Substitutions in a minibinder against an expansin-like CBD domain

The target is an expansin-like CBD domain-containing protein from Dikarya.

Target sequence: MSTLRVTNNTAQDIYVSVTATGGDFDKGGNENWFTLKANGGSDTWGSRTQWQVIRFTRSQTPGALVETILGVPGSTVNIY

Starting minibinder sequence: DDDPDPDDDDHSPAALRRKILFDESSLDGLARDADAAGVSESDYRLLADYLKAKIARNRKKLAAAQ

Every structure and outcome here is a computed prediction, and none has been measured at the bench.

The first step, D5F, outperforms the starting design in silico by a wide margin. Asp5, in the binder's N-terminal loop, has no stable partner, whereas Phe5 lies against target Tyr15, Trp33 and Gln60, and the binder shifts its pose. A phenyl ring probably suits this aromatic patch because it covers nonpolar surface without burying a charge. This variant becomes the running best.

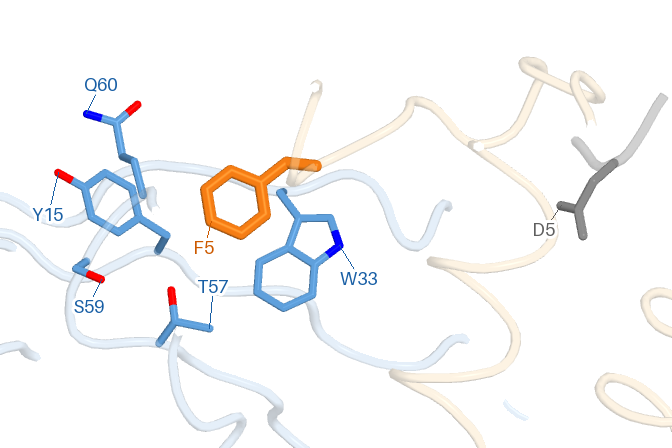
D5F beside target Tyr15, Trp33 and Gln60, with the old binder laid onto the new pose, the old side chain gray, the new one orange and target residues blue. In every panel, a dashed line is a polar contact in that particular model; the text counts only contacts that most of the models share.

D23P is predicted to impair binding severely. In the binder's first helix, Asp23 forms a salt bridge with target Arg55, although it also lies near the like charge of target Glu31. With proline there, the binder cannot be placed reliably. Loss of the charge pair and distortion of the helix could both contribute, and Asp23 stays.

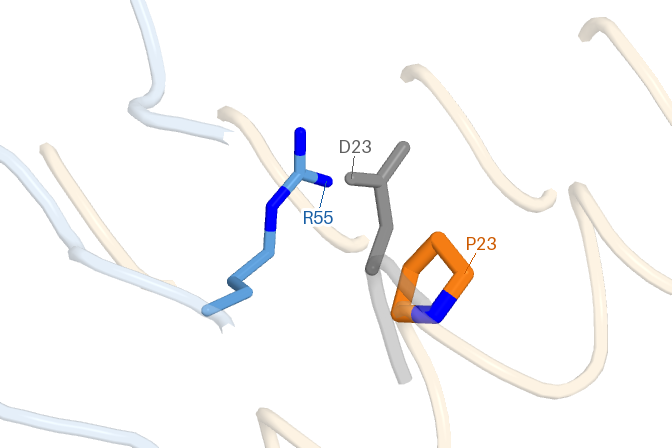
D23P next to target Arg55.

L51Y falls far below the running best in silico. Leu51, in the binder's second helix, only grazes target Val53 and Arg55. Tyrosine contacts target Thr19, Thr21 and Val53 and hydrogen-bonds to Thr19, but binder Tyr50 loses its hydrogen bond to target Glu31, and binder Leu47 leaves target Gln52. The larger ring seems to gain its contacts at its neighbours' expense, so it is not kept.

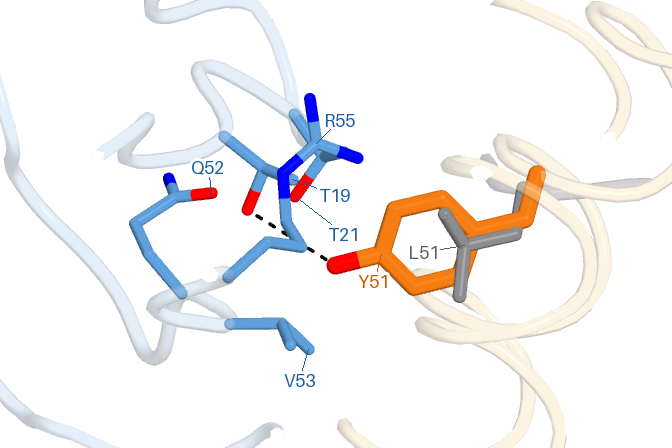
L51Y among target Thr19, Thr21, Gln52, Val53 and Arg55.

With D33I, predicted binding is much weaker. Asp33 in the binder's first helix hydrogen-bonds to target Thr68 and rests on Leu70. Isoleucine touches target Thr68, Ile69 and Leu70 but cannot make that bond. Meanwhile, binder Ser26 loses contact with target Val53, and binder Asp23 is no longer close to target Glu31. The substitution may disturb how the helix sits, and it is dropped.

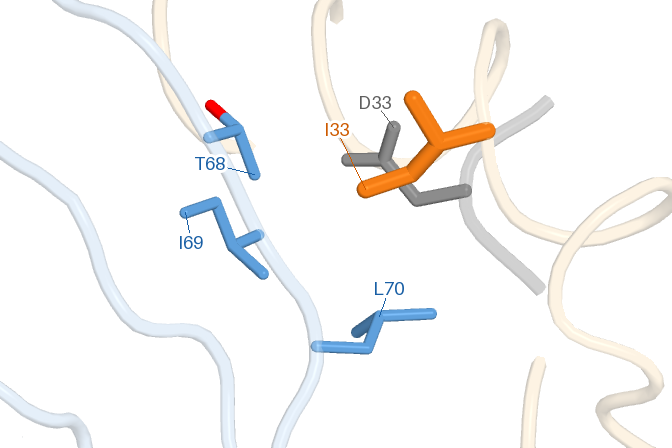
D33I alongside target Thr68, Ile69 and Leu70.

D3W + D7Q + L30S is predicted to improve binding. In the binder's loop, Trp3 reaches target Gln60 where Asp3 had no lasting contact, while Gln7, like Asp7, only brushes target Asn32. In the first helix, Ser30 trades leucine's packing against target Leu70 for a light touch on Val53 and Leu70. Binder Ala37 now meets target Leu70, and binder Leu47 parts from target Gln52. The added aromatic ring is a plausible source of the gain, but its effect is not isolated. All three substitutions enter the running best.

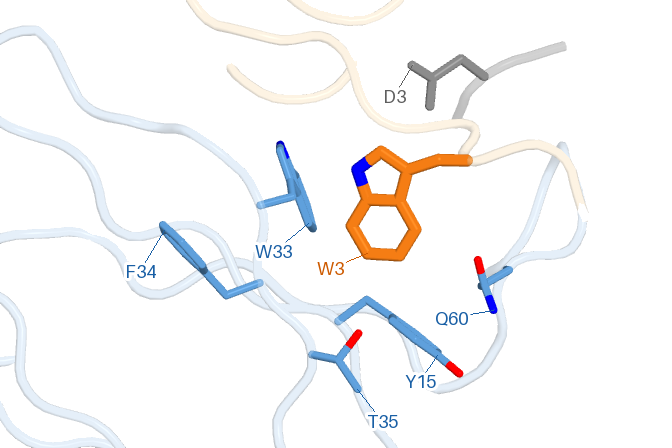
D3W near target Tyr15, Trp33 and Gln60, with the old binder laid onto the new pose.

D1N leaves predicted binding essentially unchanged. Neither aspartate nor asparagine at the binder's N-terminus holds a contact with the target, which probably explains why the charge matters little. The running best keeps Asp1.

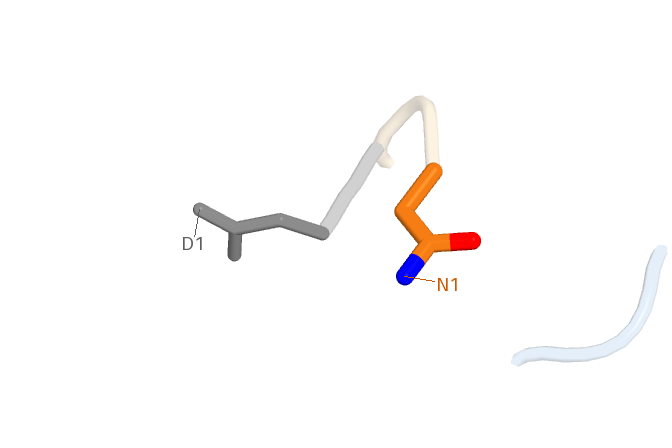
D1N, with no target residue near enough to draw.

P4T + F5M + G29T underperforms in silico. In the binder's loop, Thr4 gives up proline's contact with target Gln60, and Met5 keeps target Tyr15 and Trp33 but loses Thr57 and Gln60. Binder Pro6 and Gln7 pick up contacts around target Asn32 and Trp33. In the first helix, Thr29 hydrogen-bonds to target Thr68, which glycine scarcely reached, but binder Arg32 loses its own bond to Thr68. Binder Ser25 and Ala37 also come away from target Val66 and Leu70, respectively. The rigid proline and flat phenyl ring may fit better than their replacements, though the causes cannot be separated. None of the three is kept.

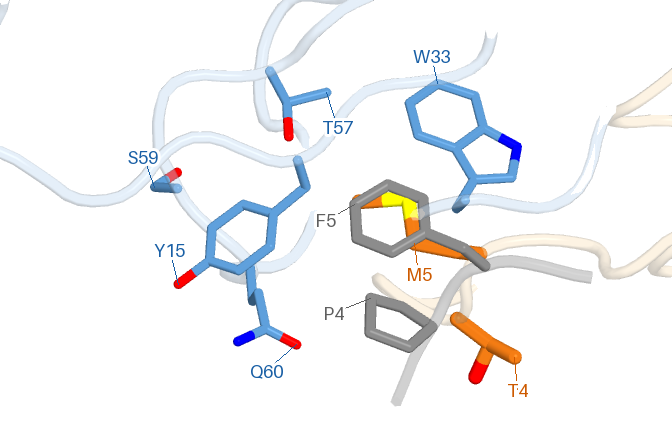
F5M and P4T by target Tyr15, Trp33, Thr57 and Gln60.

W3D + F5D + A34G brings a large drop in predicted binding, with no dependable pose. It removes the binder's two loop rings, which between them contact target Tyr15, Trp33, Thr57 and Gln60. It also replaces binder Ala34, which skims target Leu70, with a glycine that may loosen the first helix. The result is consistent with the earlier gain from Phe5 alone, and the running best stands.

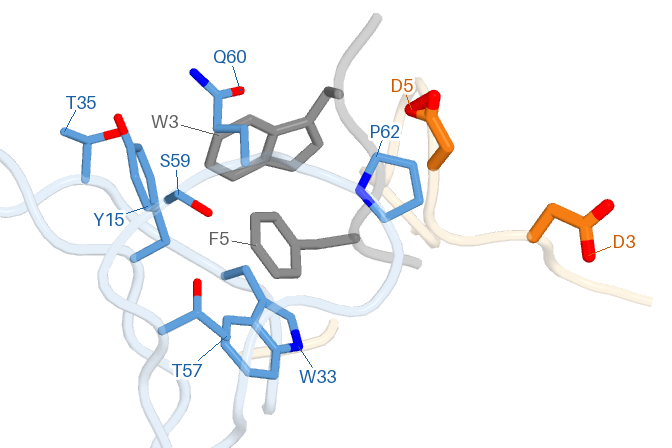
W3D and F5D near target Tyr15, Trp33, Thr57 and Gln60, with the variant laid onto the earlier design's pose.

Q7S + S25I + K61R outperforms the running best in silico. Binder position 7 still just brushes target Asn32, position 25 in the first helix still rests on target Val66, and position 61 in the second helix has no stable contact before or after. The contacts do not explain the gain. All three substitutions are carried forward.

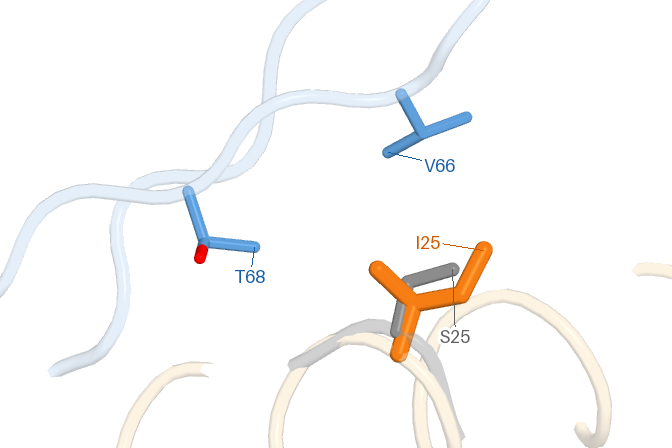
S25I beside target Val66 and Thr68.

L47A is expected to impair binding greatly. Leu47, in the binder's second helix, fits against target Thr21 and Val53, while alanine keeps Thr21 and touches Trp51 in place of Val53. Binder Ser30 and Tyr44 gain contact with target Trp51 as binder Ala37 and Asp43 lose it, and Ala37 also leaves target Leu70. A methyl group is probably too small to fill leucine's space, so the surrounding packing rearranges. Leu47 is retained.

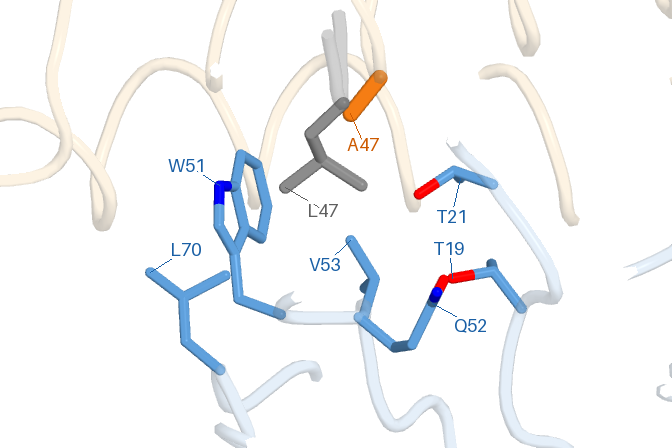
L47A among target Thr21, Trp51, Val53 and Leu70.

Predicted binding weakens with S7Q + D23E + K54I. Binder position 7 stays at the edge of target Asn32. Glu23, a methylene longer than the binder's Asp23, loses the salt bridge to target Arg55 yet remains near the negative target Glu31. In the binder's second helix, Ile54 exchanges lysine's salt bridge to Glu31 for a faint touch on target Phe25. The lost charge pairs are the likely cause, in unknown shares, and the variant is set aside.

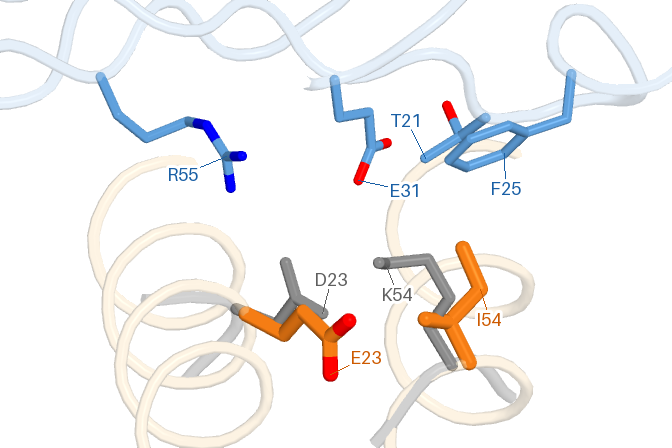
K54I and D23E with target Phe25, Glu31 and Arg55.

W3H + P4M + G29Y underperforms the running best in silico. Binder Trp3 by now contacts target Tyr15, Trp33 and Gln60, and the smaller, more polar histidine holds none of them. Binder Met4 meets target Thr61 and Pro62, where proline met Gln60 and Pro62, and binder Tyr29 hardly engages target Thr68, much like glycine. Binder Phe5 swaps target Thr57 for Gln60, and binder Asp8 gains target Phe25, while binder Arg32 and Ala37 lose target Thr68 and Leu70, respectively. Poorer cover of the aromatic patch may be part of the cost. The running best is unchanged.

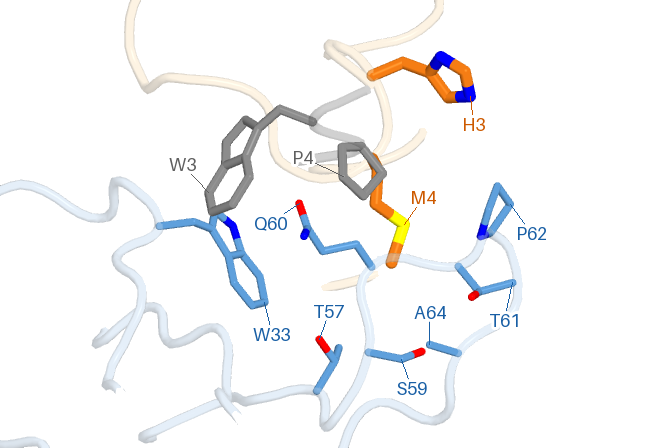
P4M and W3H near target Trp33, Gln60, Thr61 and Pro62.

I25N performs on a par with the running best in silico. The binder's isoleucine leans on target Val66, whereas asparagine hydrogen-bonds to that residue's backbone. One interaction appears to make up for the other, suggesting that this position need not be hydrophobic. Ile25 stays.

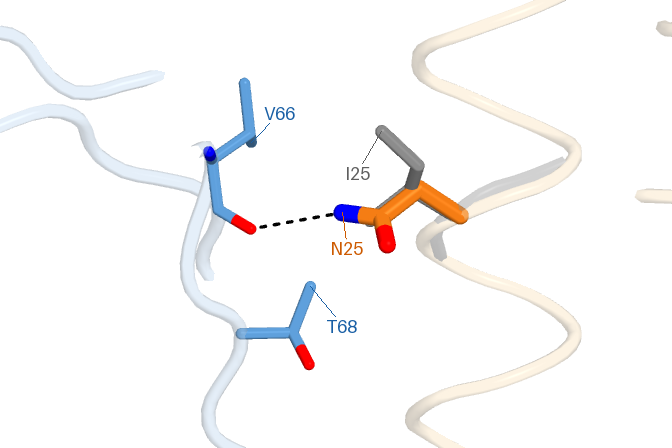
I25N next to target Val66 and Thr68.

D23P + V39A + L47K sharply impairs predicted binding and yields no trustworthy pose. The binder gives up the Asp23 that pairs with target Arg55, shortens Val39, which touches target Trp51 from the loop between the helices, and puts a charge where Leu47 meets target Thr21 and Val53. D23P alone was similarly disruptive, so this step says little about the other two substitutions. None is adopted.

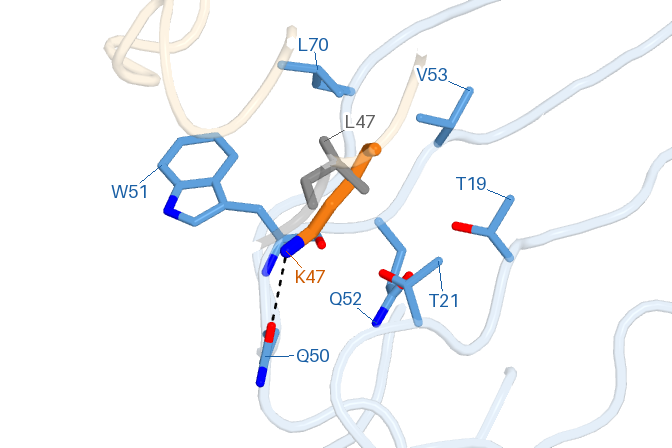
L47K among target Thr21, Trp51 and Val53.

D1N + D8S + S26R underperforms heavily in silico, and the binder's placement becomes uncertain. D1N was neutral alone, which points to the other two. Binder Asp8 ties the loop to target Glu31 and Asn32, partly through hydrogen bonds to their backbone that a shorter serine may not reproduce. Ser26, in the binder's first helix, sits against target Val53 and hydrogen-bonds to Arg55, so arginine would probably bring both crowding and charge repulsion. The running best holds.

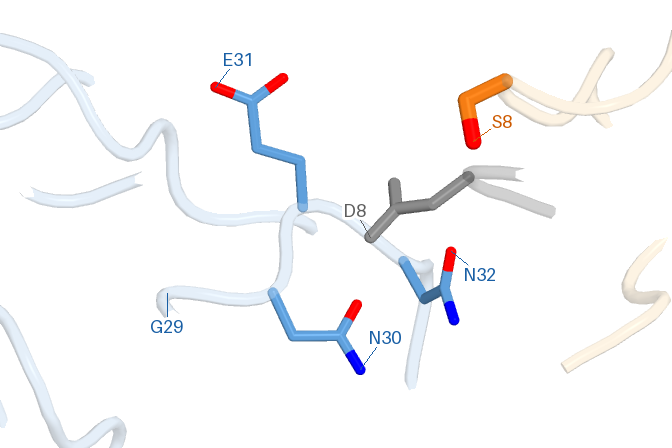
D8S beside target Gly29, Asn30, Glu31 and Asn32.

For S26V, the prediction is a large loss of binding. The binder's valine contacts target Val53 and Arg55 but lacks the hydroxyl with which serine bonds to Arg55. The hydrogen bond to target Thr68 also passes from binder Arg32 to Asp33, and binder Asp8 gains target Phe25. Nonpolar contact seems a poor substitute for a polar partner beside the arginine, and Ser26 remains.

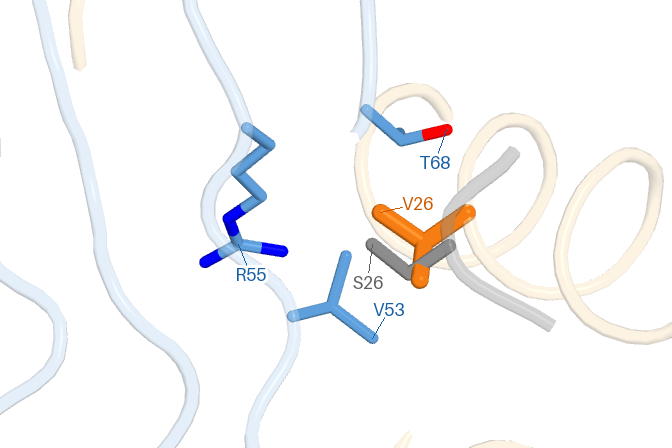
S26V with target Val53, Arg55 and Thr68.

R18V + F22N + S26N is predicted to impair binding strongly, leaving no reliable pose. All three lie in the binder's first helix. Arg18 only grazes target Pro62, but Phe22 covers target Trp33 and Val66, a role for which a small amide is ill suited. Asparagine at position 26 may also be too large to copy serine's bond to target Arg55. The individual effects are unresolved, and the variant is not kept.

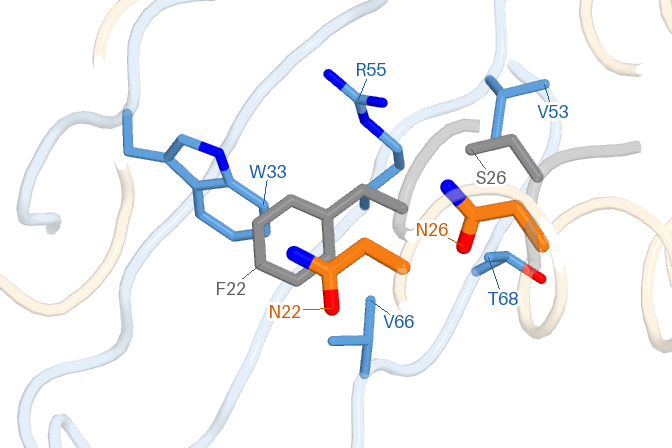
S26N and F22N near target Trp33, Val53, Arg55 and Val66.

The best design overall comes from the ninth step and differs from the start by D3W + D5F + D7S + S25I + L30S + K61R. It far outperforms the starting design in silico, and its interface is predicted with confidence.

Final sequence: DDWPFPSDDDHSPAALRRKILFDEISLDGSARDADAAGVSESDYRLLADYLKAKIARNRKRLAAAQ

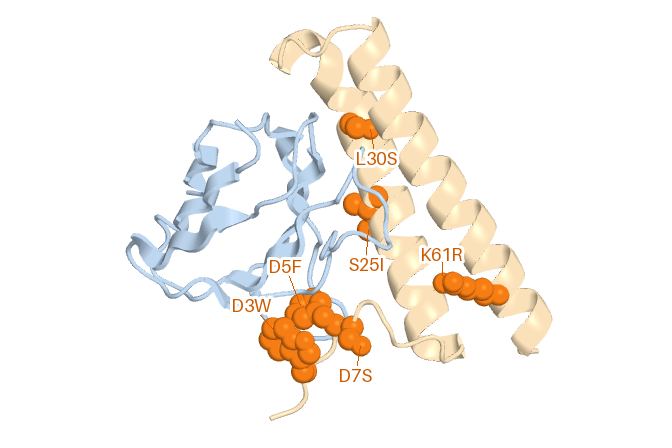
The whole final complex, with the target pale blue, the binder pale orange and the side chains that differ from the start as orange spheres.

For this target, the predictions favor aromatic side chains over its Tyr15 and Trp33. The evidence is clearest for binder Phe5, while Trp3 and Phe22 are supported by their contacts and by combined substitutions. Binder position 47 is best served by a leucine-sized nonpolar group against target Thr21 and Val53. Around target Arg55, the predictions prefer short polar partners, the binder's Asp23 and Ser26. Target Glu31 is met by binder Tyr50 and Lys54, and its backbone by binder Asp8, though none of these is tested alone. Binder positions 1 and 25 tolerate asparagine.

The predictions disfavor proline at binder position 23, valine at 26 and alanine at 47, and they argue against stripping the loop of its rings or breaking the salt bridges. They also caution against adding contacts at the expense of existing hydrogen bonds: L51Y, D33I and S26V each touch more of the target at the substituted position, yet each is predicted to bind much less well.